Interviewer: The starting design is a nanobody against a MaoC family dehydratase from Nevskiaceae.

Target: MLTDYRFDTLPGQVGQELGVTPWMTVDQTQIDQFAECTGDRQWIHVDVERCKTDSPYGRPIAHGFLTLSLLARLLMDLGLVPPDVSQAINAGVNNVRFKTPVRAGARVRARARIASAERKGEGRILATASAVLEVEGEKDPALGADVTVMLFRGAQP

Nanobody: EVQLVESGGGLVQPGGSLRLSCAASGFTFGDHLLSWVRQAPGKGLEWVATISSYSGVTDYVDSVKGRFTISRDNAKKSLYLQMNSLRAEDTAVYYCAKVGEEDHTKMYRGQGTLVTVSS

A model of the two together, with the target as the first chain:
């Protein structure tokens, strides 16, 4: 966790590590919920019995976009949004590369650094984190991405 | 070209042990998780075990937990399955398997090695 991490100090923190989250399990229940929410019910994600015979993984795998959604949430856990920021809005993602599949029951964690910060007038900063979602036991991450948020200055003292 | 060559199968009595080997080539062995799958006579394919690319994270089908151990030697580009306390229901052709890098529904496997568990 960065020290003295505030709206006005954030641009001076470019290049610094945000850190690494604890491991979390991605289980079949979560994958099923994402499938229902999005309508992506491909057998590789939801058909547990078919995966026992037709998948070399033996288990369903998480949707790539579920892993991207988890990465975005885990960046908040790393403190990407400074505590004095009143609101943060997703502004974009770039350079997304999906690599290692996440089997149901596997553990993942986020690792990130502040890649850029651009002031937009006096009350906004456009910040980008360079991040990966690591998979326990695997050399390649589940994905890498550059995640951009617009940060709004909070109430000033 | 991906090549996987299984060996070590044979005839064994119930309660016995066998150690299967898989020699791999044509891909960067240490970058991939690998699996053993099997096909019993007259049956479809069944996933048996998976091992991560490093750090030894393993997973097994319930019917073999406590009896089978998957392992790998990345320097020798080899995958192993130690099978103990063998049962008649373990009779199958055993395959070493790798997933396709671009299509996760595709499986590369070798010709297999036959394990027969019989009195």
């Amino acid at each position: 966790m960065l020290t003295d991490y505030r709206f006005d100090t954030l641009p001076g923190q470019v290049g610094q590590e945000l850190g690494v989250t604890p491991w979390m399990t991605v289980d079949q229940t979560q994958i099923d919920q994402f499938a229902e929410c999005t309508g992506d019910r491909q057998w590789i994600h939801v058909d547990v019995e078919r995966c026992k015979t037709d998948s070399p993984y033996g288990r369903p795998i998480a949707h790539g976009f579920l892993t991207l959604s988890l990465l975005a949430r885990l960046l908040m856990d790393l403190g990407l949004v400074p505590p004095d920021v009143s609101q943060a809005i997703n502004a974009g993602v770039n350079n997304v590369r999906f690599k290692t599949p996440v089997r149901a029951g596997a553990r993942v964690r986020a690792r990130a650094r502040i890649a850029s910060a651009e002031r937009k007038g006096e009350g906004r900063i456009l910040a980008t984190a360079s991040a990966v979602l690591e998979v326990e036991g695997e050399k390649d991450p589940a994905l890498g991405a550059d995640v951009t948020v617009m940060l709004f200055r909070g109430a000033q003292p | 070209e991906v090549q996987l060559v299984e060996s070590g199968g044979g005839l064994v009595q119930p309660g016995g042990s066998l150690r299967l080997s898989c020699a791999a080539s044509g891909f960067t062995f240490g970058d991939h998780l690998l699996s053993w799958v099997r096909q019993a006579p007259g049956k479809g394919l069944e996933w048996v075990a998976t091992i991560s690319s490093y750090s030894g994270v393993t997973d097994y089908v319930d019917s073999v937990k406590g009896r089978f151990t998957i392992s790998r030697d990345n320097a020798k580009k080899s995958l192993y399955l130690q099978m103990n306390s063998l049962r008649a229901e373990d009779t199958a052709v055993y395959y070493c398997a790798k997933v396709g890098e671009e299509d996760h529904t595709k499986m590369y496997r070798g010709q297999g090695t036959l394990v027969t568990v019989s009195s």

How does it sit?

Designer: All structures and binding effects here are computed, not measured. Numbering is sequential along each chain, not an antibody scheme. The nanobody's Leu33, Ser35, Trp47 and Val99 meet the target's Pro56–Tyr57 loop. Its CDR2 hydrogen-bonds along target Gly137 to Lys139, and its Asp59 pairs with target Arg59 and Arg103.

Interviewer: What does tyrosine 54 to leucine do in CDR2?

Designer: It gives a predicted gain and becomes the parent sequence. Leucine keeps the backbone hydrogen bond to target Gly137 and the packing along Gly137 to Lys139. Binder Ser53 loses a bond to Gly137 but settles against Glu138, so a smaller neighbour may improve the fit.

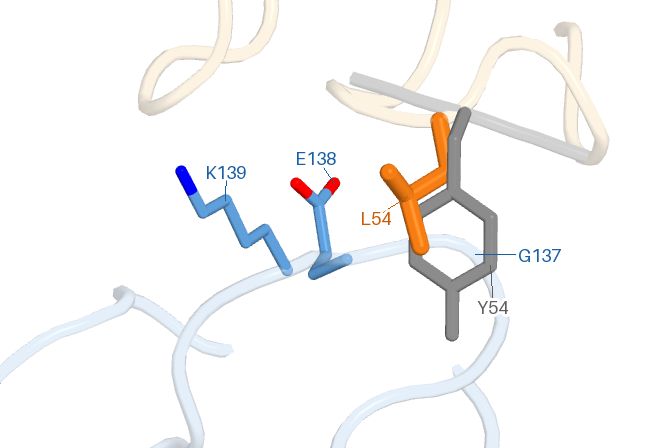
Tyrosine 54 to leucine beside target Gly137 to Lys139, with the old side chain gray, the new orange and the target blue. Throughout, dashed lines are the polar contacts of just the one model drawn; the text goes by what most predictions agree on, which may be fewer bonds.

Interviewer: And threonine 50 to glutamate with serine 52 to lysine?

Designer: A large predicted loss, with no reliable placement. Thr50 lay against target Arg103, and Ser52 bonded to Gly137's backbone. Lysine may be too long there, but neither edit is isolated.

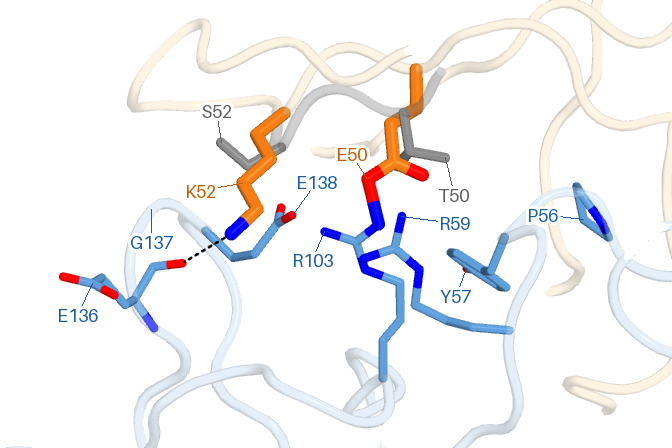
Threonine 50 to glutamate and serine 52 to lysine, near target Arg103 and Gly137.

Interviewer: Aspartate 31 to glycine in CDR1, with serine 53 to aspartate?

Designer: The predicted loss is large. Glycine gives up a salt bridge to target Lys139, while Asp53 replaces serine's side-chain hydrogen bonds with a negative charge beside target Glu138. Both plausibly hurt.

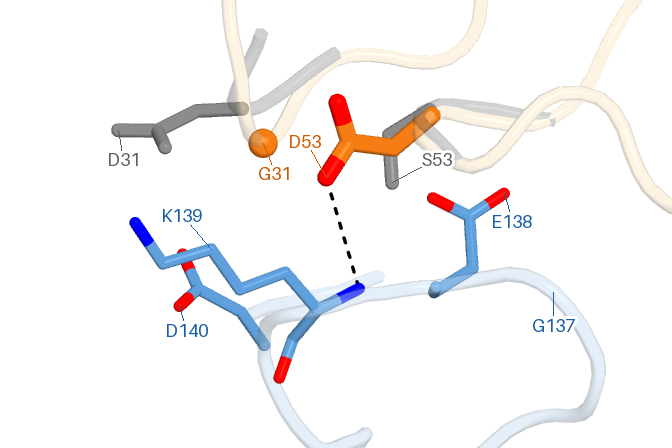
Aspartate 31 to glycine and serine 53 to aspartate, near target Glu138 and Lys139.

Interviewer: What about serine 35 to valine with serine 52 to alanine?

Designer: This design shows a predicted loss. Each serine bonded to the target backbone, at Pro56 and Gly137 respectively, and neither replacement has a hydroxyl to do so.

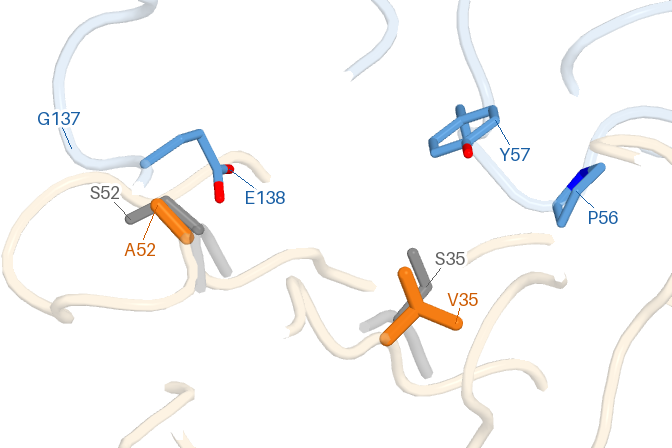
Serine 35 to valine and serine 52 to alanine, near target Pro56 and Gly137.

Interviewer: Serine 53 to lysine, leucine 54 to arginine and methionine 107 to histidine?

Designer: Together they bring a large predicted loss. The first two positions held the target's Glu138 loop, and Met107 rested on target Pro56. The new pose is too uncertain to show a cause.

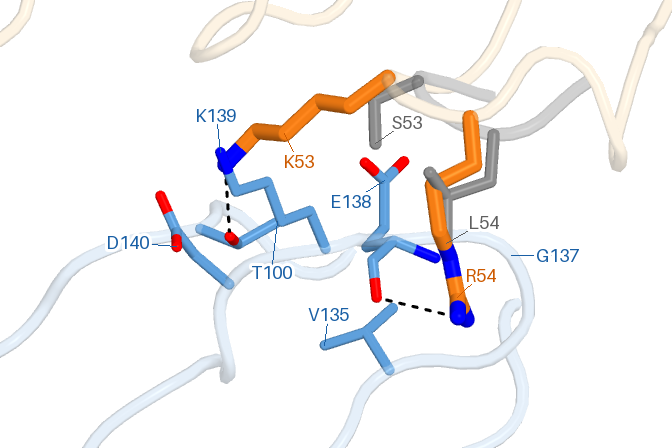
Serine 53 to lysine and leucine 54 to arginine, near target Gly137 to Asp140.

Interviewer: How about leucine 33 to isoleucine, serine 53 to leucine and valine 99 to tyrosine?

Designer: Another large predicted loss, without a dependable pose. Leu33 and Val99 both touched target Tyr57, so reshaping them may crowd it, and leucine cannot supply Ser53's hydroxyl.

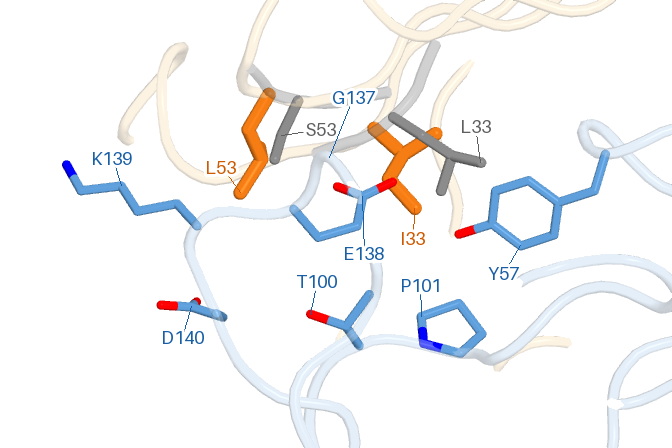
Leucine 33 to isoleucine and serine 53 to leucine, near target Tyr57 and Glu138.

Interviewer: Suppose leucine 33 to isoleucine comes with serine 55 to tyrosine and lysine 98 to glutamine?

Designer: That is a large predicted loss, which the contacts don't readily explain. Ile33 still meets target Tyr57, Tyr55 leans on target Gly137, and position 98 has no lasting target contact either way.

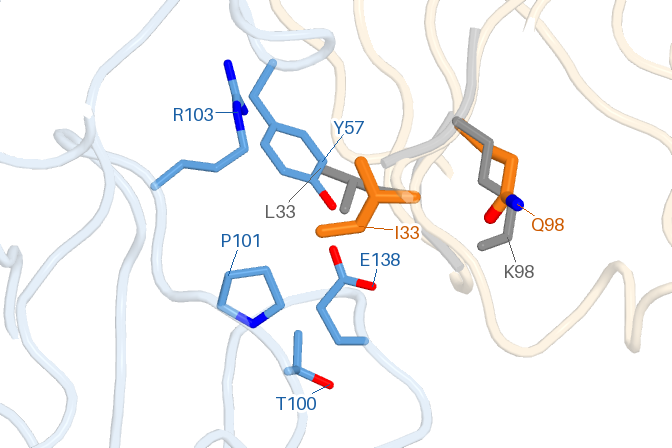
Leucine 33 to isoleucine and lysine 98 to glutamine, with target Tyr57, Arg103 and Glu138.

Interviewer: Serine 35 to aspartate with serine 53 to proline?

Designer: The pair produces a large predicted loss and cannot be placed confidently. Proline lacks both the hydroxyl and the backbone NH that serine offers the target's Glu138 loop. Aspartate probably makes a poor partner for target Pro56's carbonyl.

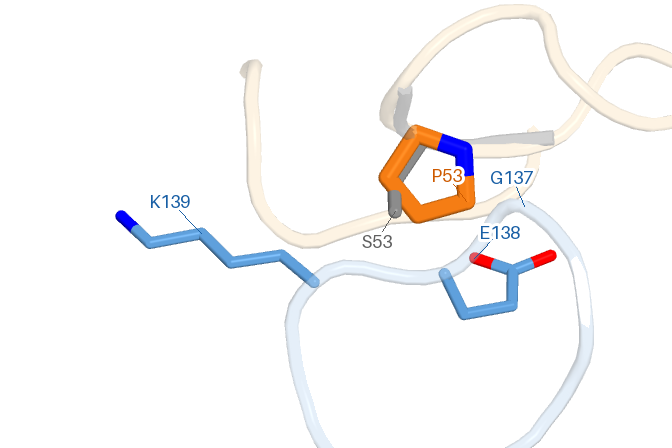
Serine 53 to proline, overlaid on the parent's pose beside target Gly137 to Lys139.

Interviewer: In CDR3, what does histidine 104 to leucine do?

Designer: Predicted binding is essentially unchanged, so the parent sequence stays. Leucine keeps histidine's contact with target Ile61 and adds Pro101, suggesting that this nonpolar patch accepts either shape.

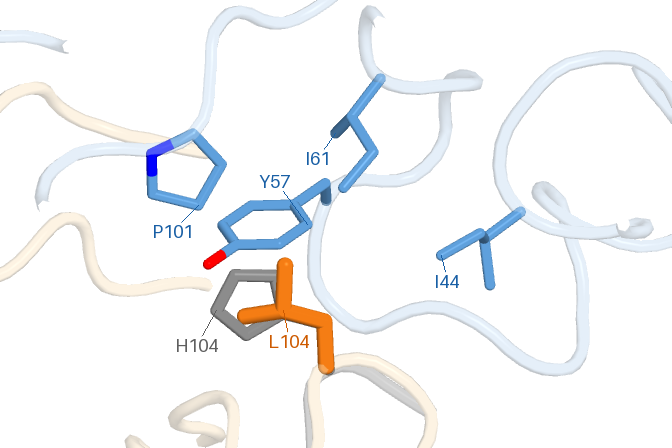
Histidine 104 to leucine, near target Ile61 and Pro101.

Interviewer: And serine 53 to tyrosine alone?

Designer: A predicted loss. The backbone bond to target Glu138 survives, but the side-chain bonds to Glu138 and Lys139 vanish, and binder Leu54 loses touch with Lys139. A hydroxyl seems useful here only on a short side chain.

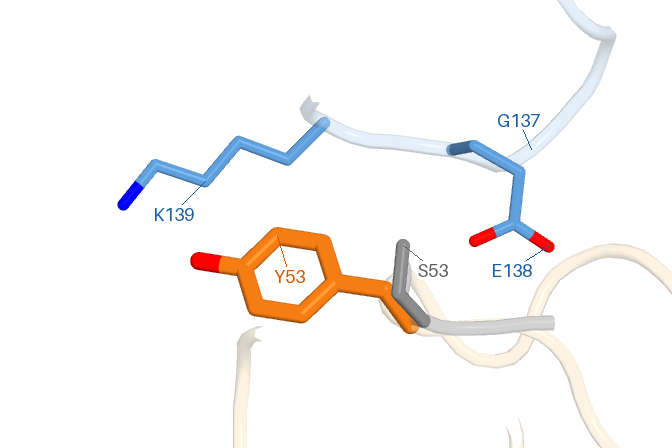
Serine 53 to tyrosine, beside target Glu138 and Lys139.

Interviewer: What follows from serine 35 to threonine with threonine 50 to aspartate?

Designer: A large predicted loss. Asp50 forms salt bridges with target Arg59 and Arg103, but binder Asp59 loses Arg103, so the acids may simply compete. Meanwhile Thr35, despite its hydroxyl, drops the bond to target Pro56.

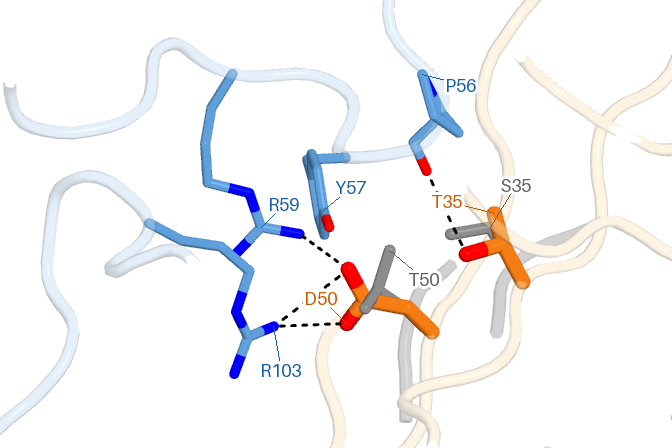
Serine 35 to threonine and threonine 50 to aspartate, near target Pro56, Arg59 and Arg103.

Interviewer: Valine 99 to proline and threonine 105 to serine, both in CDR3?

Designer: They yield a predicted gain, and both enter the parent sequence. Position 99 still meets target Pro56 and Tyr57, and 105 still meets Trp43. Proline might steady the loop, but the contacts show no cause.

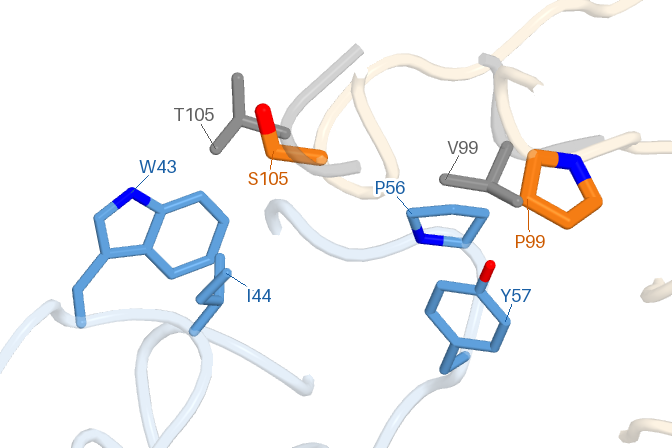
Valine 99 to proline and threonine 105 to serine, near target Trp43, Pro56 and Tyr57.

Interviewer: Serine 35 to tyrosine?

Designer: This single edit causes a large predicted loss. The ring rests on target Pro56 without serine's hydrogen bond, and binder His104 loses a bond to target Tyr57. The site appears to need something small and polar.

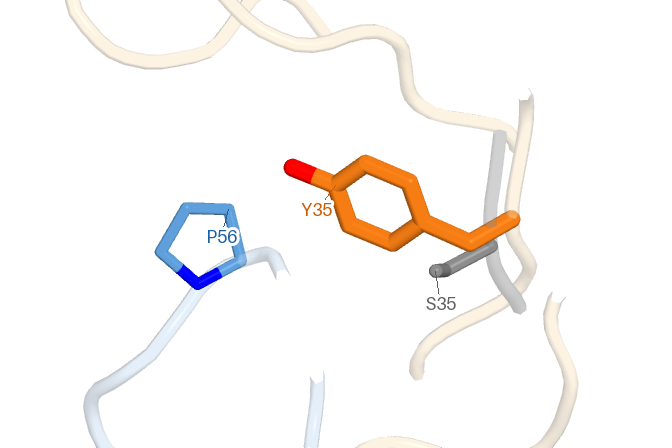
Serine 35 to tyrosine, beside target Pro56.

Interviewer: What of serine 55 to glycine, glycine 56 to threonine and glycine 100 to aspartate?

Designer: The result is a predicted gain, making this the parent sequence. Gly55 and Thr56 only graze target Gly137, and Asp100 only brushes Tyr57, which binder His104 stops contacting. That leaves the gain unexplained, though loop shape may matter.

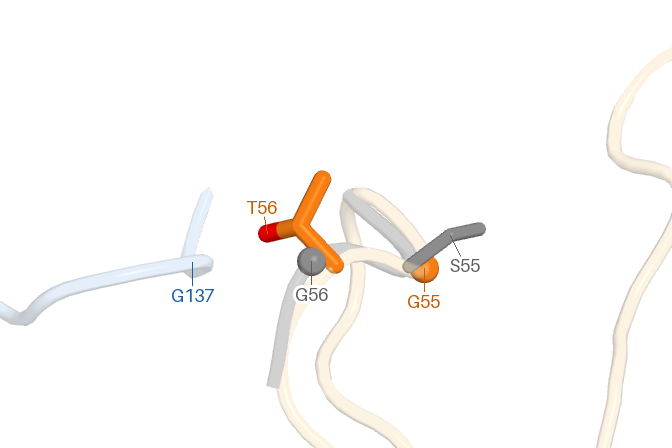
Serine 55 to glycine and glycine 56 to threonine, near target Gly137.

Interviewer: Leucine 54 to glutamate with histidine 104 to proline?

Designer: The prediction stays about level, and neither is kept. Glu54 preserves leucine's backbone bond and packing, while Pro104 retains target Ile61 but not Pro101. Both positions look tolerant, unless the effects cancel.

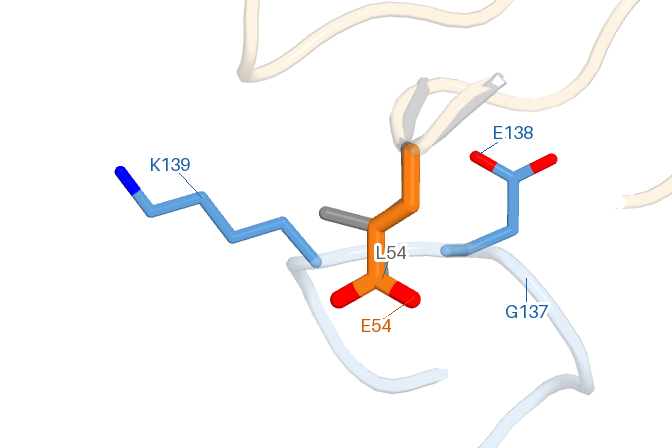
Leucine 54 to glutamate, beside target Gly137 to Lys139.

Interviewer: Which design ranks highest overall?

Designer: The one carrying Leu54, Gly55, Thr56, Pro99, Asp100 and Ser105. It shows a large predicted gain over the start, with a confidently modelled interface.

Its sequence: EVQLVESGGGLVQPGGSLRLSCAASGFTFGDHLLSWVRQAPGKGLEWVATISSLGTVTDYVDSVKGRFTISRDNAKKSLYLQMNSLRAEDTAVYYCAKPDEEDHSKMYRGQGTLVTVSS

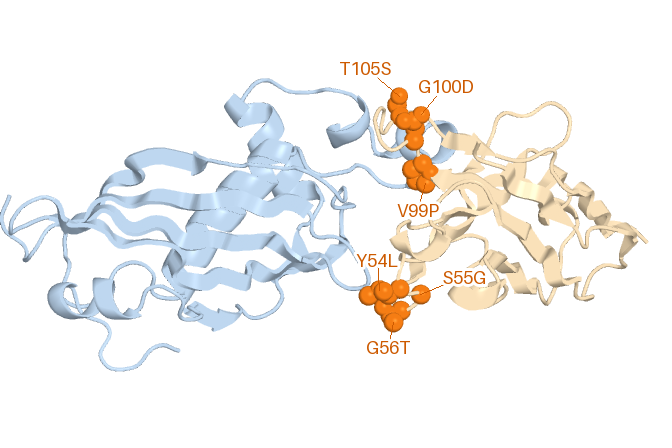
The whole complex, with the target pale blue, the binder pale orange and side chains differing from the start as orange spheres.

Interviewer: So what does this target want from a binder?

Designer: The predictions favor serines at binder positions 35, 52 and 53, hydrogen-bonding to two target loops, with the clearest evidence at 35 and 53. The favored design surrounds target Pro56 and Tyr57 with nonpolar Leu33, Trp47, Pro99 and Met107, and meets the target's positive charges with Asp31 and Asp59. At binder position 54 leucine is preferred to tyrosine, while 104 allows variety. The predictions argue against bulk at 35 or 53 and, less certainly because those edits came in groups, against charges replacing the three serines or an extra acid at 50.